The starting design is a 115-residue nanobody against an AlpA family phage regulatory protein from Brucella. It sits along a helix near the end of the target sequence, with CDR2 reaching over to a neighbouring loop.

Target: MPLLRYIGRQLIDCRNGEVMSKSVNSIKSLISIREVCSITSFSRSTLWKKVKEGAFPKPISLSDDGIRKAFVSDEVQAWIDDRISLRDQKDAA

Starting nanobody: QVQLQESGGGLVQAGGSLRLSCAASGSISGLYPMTWYRQAPGKQREWVATMLSYGPPEYASSVEGRFTLSRDNAKNTVYLQMNSLKPEDTAVYYCNLYDNKVDYWGQGTQVTVSS

This is the structural model for those sequences.
């Protein structure tokens, strides 16, 4: 079994020094399409338009057929941080 | 904690080019907005450009068309390519990272554009 240790946000296999994926021991929160629309005040059509344009995080599939989708909450937060950063920078005199 | 290190500054003739780098290290959990500011002696700090997590970068009107942001996700580094430099671009350039209500700042890198 590999020995795992965090250095920053990366897991490291201590026996061979190999960098492991950051997702191995973390739990990501998922939020539904309905929740994202509520948080952002987007319609579903606006949401999918922004995803297609690369102006919003891409969803992940919850099923093999790709019909059920959700968003990673940390990625939606980063999009919100973009909005706040732009407002605060452009509003500065 | 997040640490930012700017580099790539220096002395260049007007019309020349420089590429600045802002390398981020520490507890970063993905993409976040990263911003360049500059401050000339005796002047207030000025917004230059922002690399968004999602969407195209944004530029101040004074640099649009001359400066270009890019990102290397593998190195957690944002670059500012500065072309057609003018003496008015002379300043200390600072990078900022905004992460969930916290601003992180680098130490700055000097850019000097001679005529």
């Amino acid at each position: 079994m590999p020995l795992l240790r965090y250095i920053g946000r990366q897991l490291i296999d201590c026996r061979n020094g190999e960098v492991m994926s950051k997702s191995v021991n973390s739990i990501k929160s998922l939020i539904s399409i309905r929740e994202v629309c509520s948080i952002t005040s987007f319609s579903r059509s606006t949401l999918w338009k922004k995803v297609k344009e690369g102006a919003f995080p891409k969803p992940i599939s919850l099923s093999d057929d790709g019909i059920r989708k959700a968003f990673v909450s940390d990625e939606v937060q980063a999009w919100i941080d973009d909005r706040i950063s732009l407002r605060d920078q452009k509003d500065a005199a | 904690q997040v640490q930012l290190q700017e580099s790539g500054g220096g002395l260049v003739q007007a019309g020349g080019s420089l590429r600045l780098s802002c390398a981020a290290s520490g507890s970063i959990s993905g993409l976040y907005p990263m911003t360049w500011y500059r401050q000339a002696p005796g002047k207030q700090r000025e917004w230059v450009a922002t690399m968004l997590s999602y969407g195209p970068p944004e530029y101040a009107s004074s640099v649009e068309g001359r400066f270009t942001l890019s990102r290397d996700n593998a190195k957690n580094t944002v670059y500012l390519q500065m072309n057609s430099l003018k003496p008015e671009d002379t300043a200390v350039y600072y990078c900022n990272l905004y992460d969930n209500k916290v601003d992180y700042w680098g130490q700055g890198t000097q850019v000097t554009v001679s005529s």

Numbering runs sequentially along each chain, with no antibody scheme. The binder's Y54 nestles among target A55, F56, P57, E75, A78 and W79, and its G55 makes a backbone hydrogen bond with target G54. Target D82 takes hydrogen bonds from binder S53 and the Y54 backbone, flanked by binder P33 and L52. Farther along, binder W47 and T50 hydrogen-bond to target Q89, while CDR3 meets target D81 and I84. All structures and binding effects here are computed, not measured. Each candidate is built on the best design so far, the parent.

The first candidate changes S to D at position 29, P to K at position 33 and Y to N at position 54, and ranks far worse. No reliable pose emerges. Binder S29 has no stable contact to lose, so the likelier costs are the aromatic ring at 54 and the proline's fit against target D81, D82 and S85.

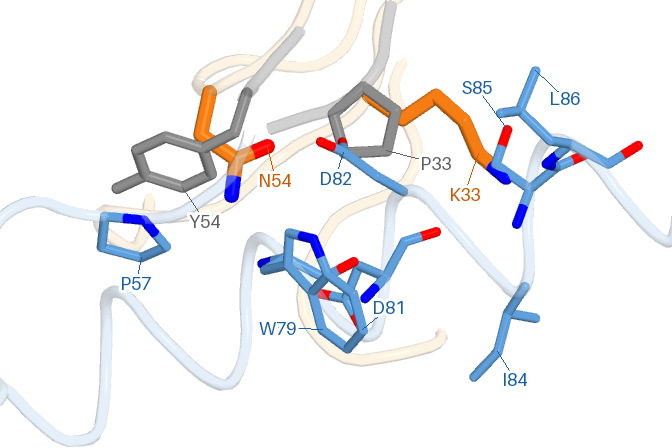
Y to N at position 54 and P to K at position 33, overlaid on the parent's pose, with old side chains gray, new ones orange and target residues, including P57, W79 and D82, blue. Throughout, dashed lines are the polar contacts of just the one model drawn; the text goes by what most predictions agree on, which may be fewer bonds.

K to G at position 101 is predicted to improve binding, and is carried forward. This CDR3 lysine has no lasting partner, and the glycine only grazes target D81. The contacts don't explain the gain, though a more flexible backbone might help the loop settle.

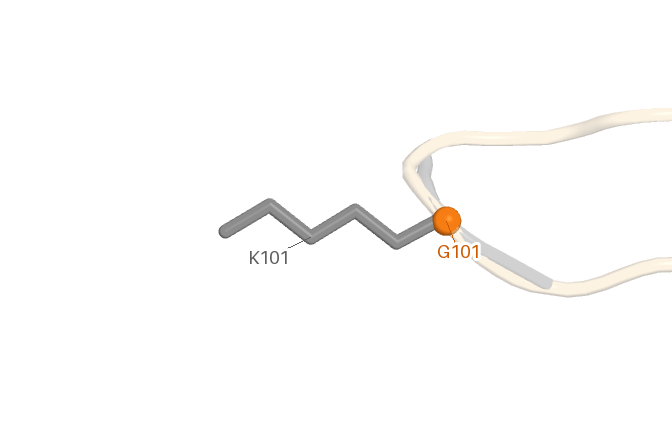
K to G at position 101, with the old binder overlaid on the new pose and no target residue near enough to draw.

Combining S to E at position 53, E to L at position 58 and D to R at position 99 ranks far worse. The binder cannot be placed with confidence. Glutamate at 53 would put a negative charge where serine hydrogen-bonds to target D82, which is a plausible culprit, but the mutations aren't separated.

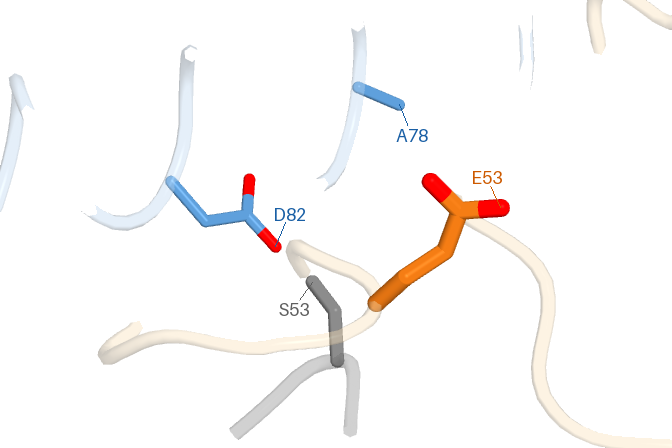
S to E at position 53, beside target A78 and D82.

In CDR1, I to V at position 28, S to Y at position 29 and L to V at position 31 leave the ranking about the same. The pose shifts, and Y29 rests against target V24 where serine only skimmed target R9 and K28. Binder position 28 stays uninvolved and 31 stays marginal. The added contact brings no net benefit, so the parent stands.

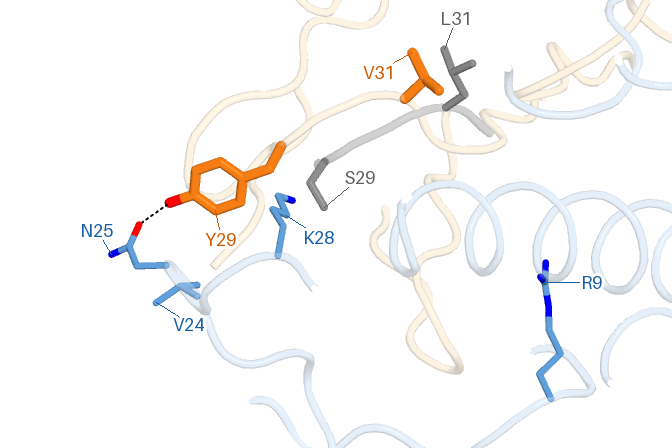
S to Y at position 29 and L to V at position 31, with target R9, V24, N25 and K28.

Y to N at position 98 is predicted to impair binding severely. The CDR3 tyrosine lies against target D81 and I84, which the smaller asparagine hardly reaches, and binder W47 also loses its hydrogen bond to target Q89. The ring probably helps brace the nanobody on the helix.

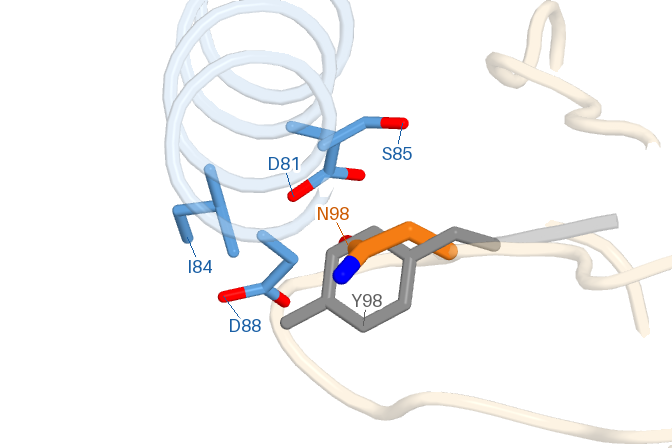
Y to N at position 98, with target D81, I84, S85 and D88.

L to N at position 52 ranks far worse. In the parent, this CDR2 leucine covers target D82 and L86; with asparagine there is no dependable pose. The two side chains are similar in size, which suggests that leucine's nonpolar surface matters here.

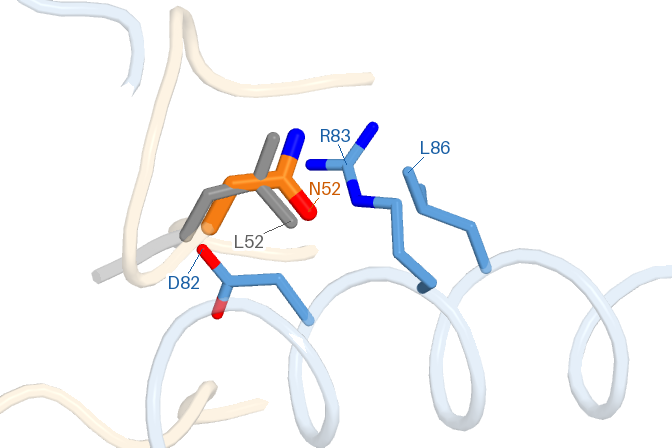
L to N at position 52, overlaid on the parent's pose near target D82, R83 and L86.

D to Y at position 99 ranks better and joins G101 in the parent. The CDR3 aspartate sits close to target D81, pairing two negative charges. Tyrosine makes only glancing contact there, so relief of repulsion is a more likely explanation than new packing.

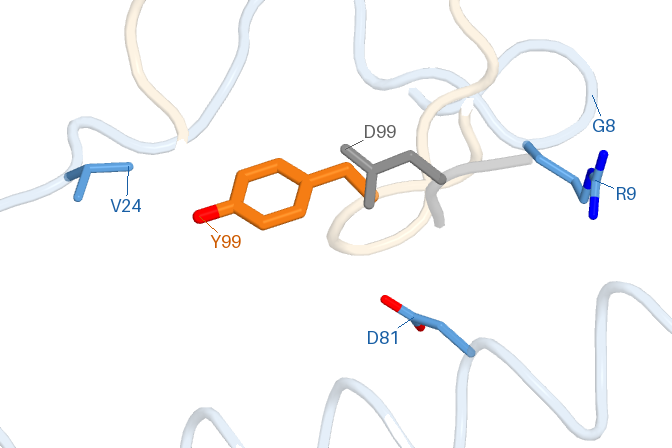
D to Y at position 99, with target G8, R9, V24 and D81.

With S to G at position 53, predicted binding is greatly impaired. The backbone hydrogen bond to target D82 survives, but the hydroxyl's bond and the contact with target A78 go. As the pose moves, binder Y54 leaves target A55 and E75, and binder G55 loses its bond to target G54. This small side chain seems to position the whole CDR2 tip.

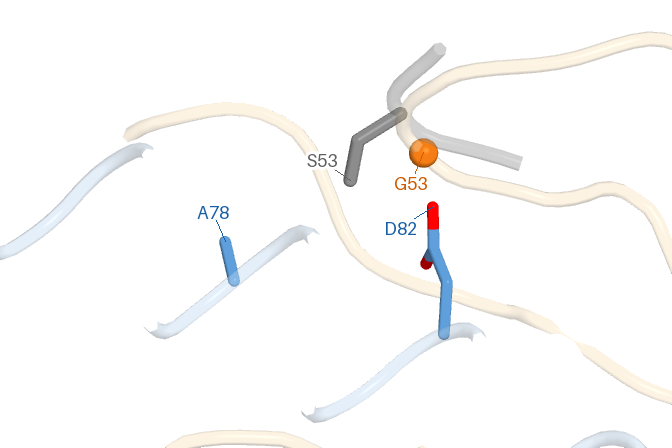
S to G at position 53, beside target A78 and D82.

S to T at position 53 ranks worse. Threonine keeps both hydrogen bonds to target D82 and the contact with target A78, so the contacts offer no explanation. Its extra methyl may be awkward in this particular parent.

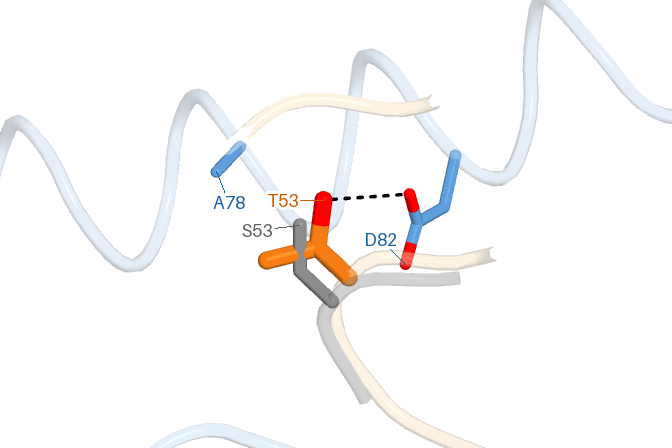
S to T at position 53, beside target A78 and D82.

Y to L at position 54 is predicted to impair binding sharply. Leucine still reaches target F56 and P57 but gives up A55, E75, A78 and W79. In the shifted pose, binder S53 gains a hydrogen bond to the target A78 backbone while binder G55 loses its own to the target loop. Being hydrophobic is apparently not enough to replace the broad ring.

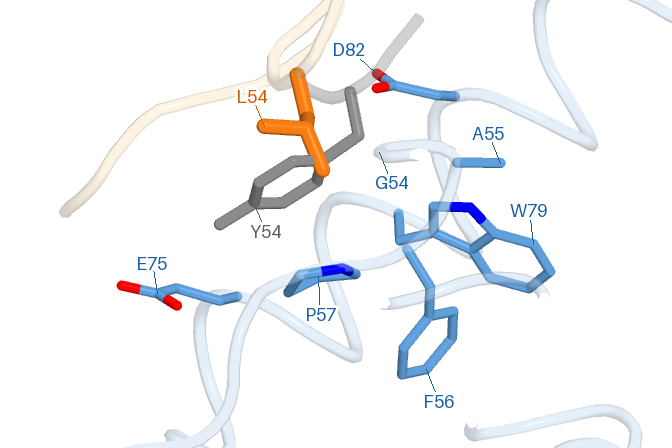
Y to L at position 54, with target residues including A55, F56, P57, E75 and W79.

The next candidate carries S to I at position 27, L to N at position 52 and G to Y at position 101, and ranks far worse. It yields no trustworthy pose. N52 has that effect alone, so little can be learned about the other two mutations, both at sites with little or no target contact.

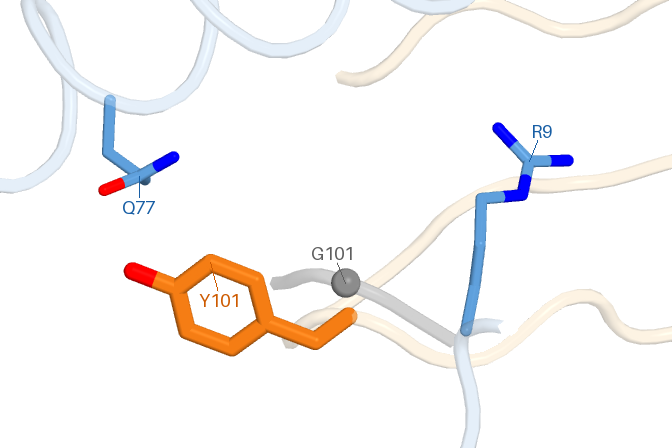
G to Y at position 101, overlaid on the parent's pose near target R9 and Q77.

P to R at position 33 ranks far worse. The CDR1 arginine trades proline's packing against target D81, D82 and S85 for a salt bridge to D82. The binder moves, gaining contacts that include framework Y37 with target Q89 and W47 with target K90. However, binder S53 leaves target A78, and binder Y54 leaves target E75 and W79. Unseating CDR2 may cost more than the charge pair earns.

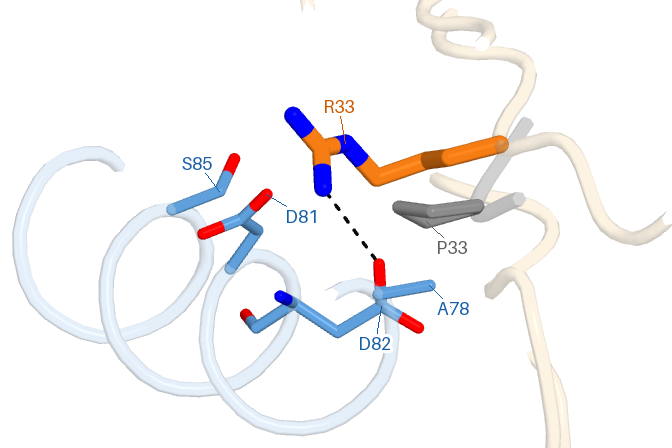
P to R at position 33, with target A78, D81, D82 and S85.

T to S at position 35 makes no real difference to the ranking and isn't kept. Either side chain only brushes target S85 and Q89, so the methyl appears to contribute little.

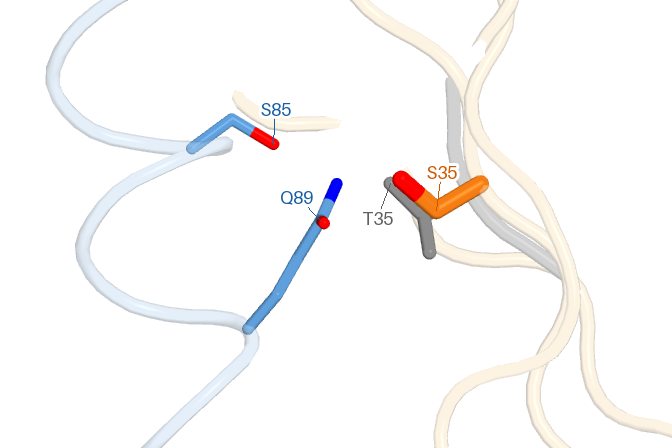
T to S at position 35, near target S85 and Q89.

Together, L to K at position 31, P to R at position 33 and S to T at position 53 are predicted to improve binding, and all three enter the parent. R33 forms the salt bridge to target D82, now also lying against it and hydrogen-bonding to the target D81 backbone. T53 holds both bonds to D82. The pose shifts so that binder Y37 bonds to target Q89 and binder W47 reaches target L86 and K90. In exchange, binder L52 leaves target L86, Y98 leaves target I84, and N100 loses its backbone bond to target D81.

R33 and T53 each hurt when placed alone in the same parent, so these effects don't look additive. K31 has no stable target contact and isn't tested alone. The credit belongs to the combination, which may let the arginine seat more fully.

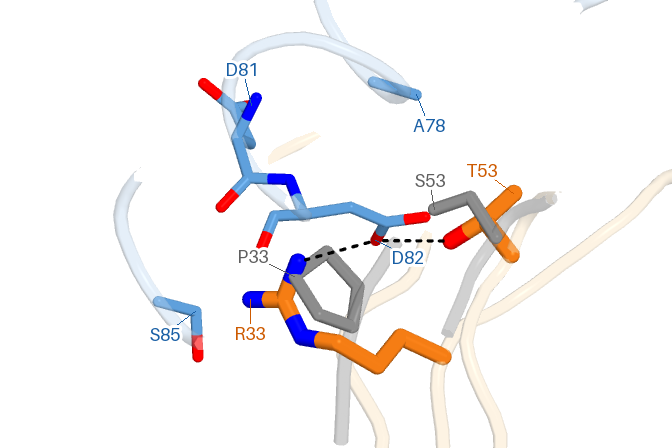
P to R at position 33 and S to T at position 53, with target A78, D81, D82 and S85.

E to F at position 58 ranks worse. In the current parent, this CDR2 glutamate touches target L86 and forms a salt bridge with target K90. Phenylalanine spreads over L86, Q89 and K90 but cannot pair with the charge, and binder Y37 and W47 lose their respective holds on target Q89 and L86. The extra packing seems a poor trade.

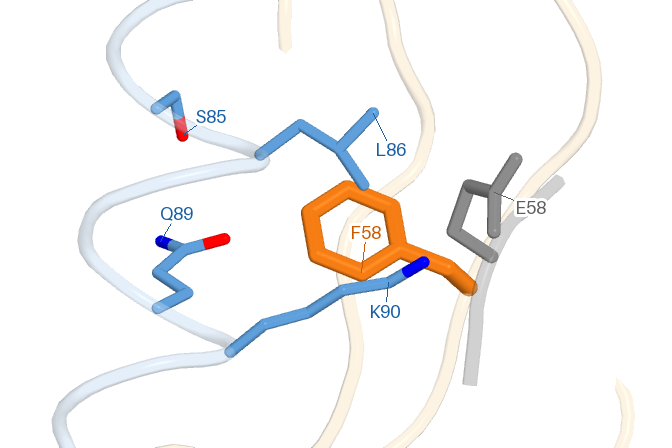
E to F at position 58, with target S85, L86, Q89 and K90.

T to S at position 50 leaves predicted binding essentially unchanged, and the parent keeps its threonine. The hydrogen bonds from binder positions 50 and 47 to target Q89 disappear, while binder Y37 settles against Q89 and binder L52 regains target L86. These changes may roughly cancel.

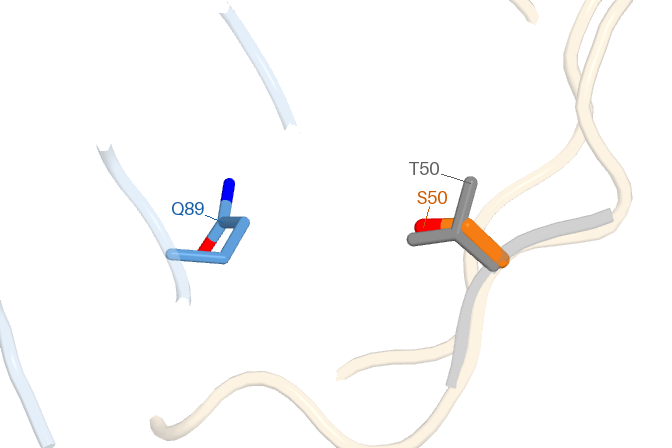
T to S at position 50, next to target Q89.

R to P at position 33, L to P at position 52 and T to S at position 53 together rank far worse. P33 scarcely reaches target D82, and the salt bridge is gone. P52 and S53 keep their D82 contacts, but the binder's Y54 backbone loses its bond there, and Y98 loses one to target D81. Proline at 52 could be distorting CDR2, though its effect can't be separated from the two reversions.

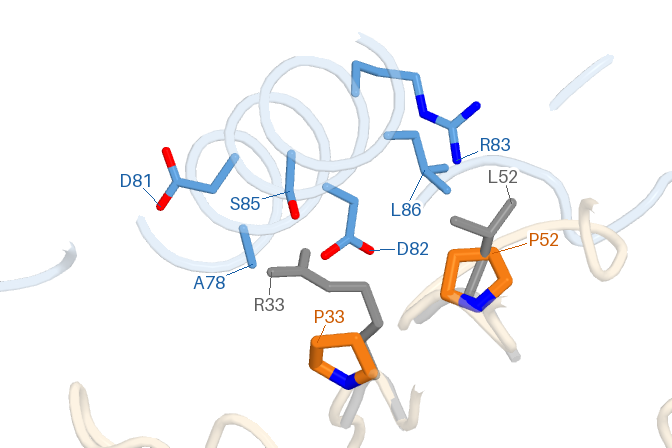
R to P at position 33 and L to P at position 52, with target residues including D81, D82 and L86.

A candidate with L to K at position 52, Y to D at position 54 and E to L at position 58 is predicted to impair binding heavily. No convincing pose is found. It removes the leucine against target D82, the ring against the target loop and the salt bridge to target K90, while adding a carboxylate near an acidic surface. Any of these could contribute.

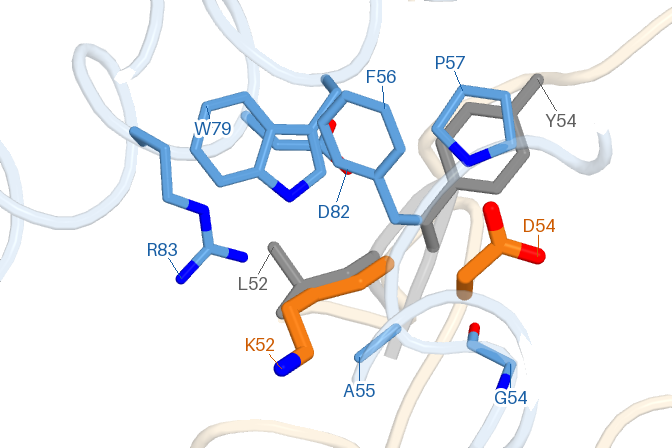
Y to D at position 54 and L to K at position 52, overlaid on the parent's pose near target F56, P57, W79 and D82.

R to W at position 33, L to V at position 52 and Y to I at position 54 rank far worse as a set. W33 covers target D81, D82 and S85 and hydrogen-bonds to D82, but has no charge to offer. V52 and I54 retain much of the local packing, yet binder W47 and T50 lose their bonds to target Q89, and Y98 its bond to target D81. Lost polar pairing may explain the drop, with no single mutation isolated.

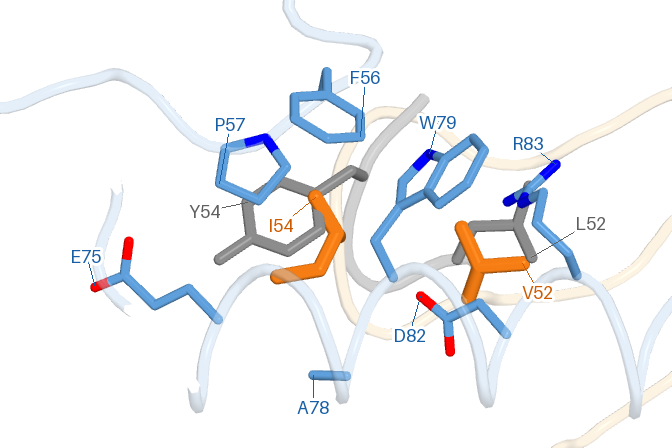
Y to I at position 54 and L to V at position 52, with target residues including F56, P57, W79 and D82.

The best design overall carries L to K at position 31, P to R at position 33, S to T at position 53, D to Y at position 99 and K to G at position 101. It ranks far better than the start, and its interface is predicted with confidence.

Final nanobody: QVQLQESGGGLVQAGGSLRLSCAASGSISGKYRMTWYRQAPGKQREWVATMLTYGPPEYASSVEGRFTLSRDNAKNTVYLQMNSLKPEDTAVYYCNLYYNGVDYWGQGTQVTVSS

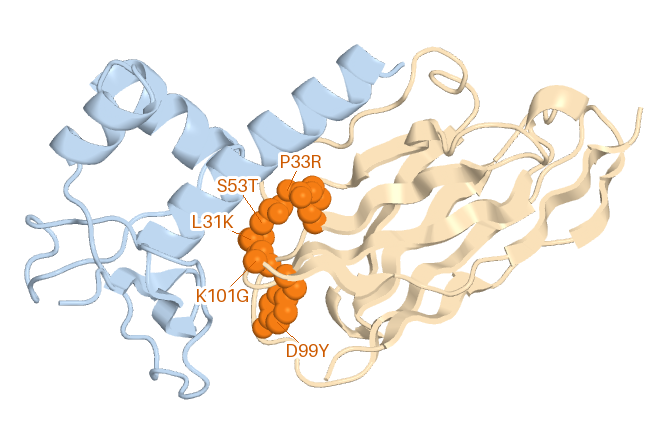
The whole final complex, with the target pale blue, the binder pale orange and side chains that differ from the start as orange spheres.

The predictions favor a binder organized around target D82 and the adjoining loop. That means leucine at binder position 52, a small hydroxyl side chain at 53 to bond with D82, and tyrosine at 54 against target F56, P57 and W79. Arginine at 33 and threonine at 53 are favored as a package with K31, though neither is alone. Near target D81, the preference is for the binder's ring at 98 and no negative charge at 99, with glycine at 101. Farther along the helix, binder Y37, W47 and T50 surround target Q89, and glutamate at 58 suits target K90. Serine is tolerated at binder position 35 or 50.

The things to avoid, on these predictions, are a polar residue at 52, losing the hydroxyl at 53, shrinking the rings at 54 or 98, and trading the salt bridge at 58 for hydrophobic bulk.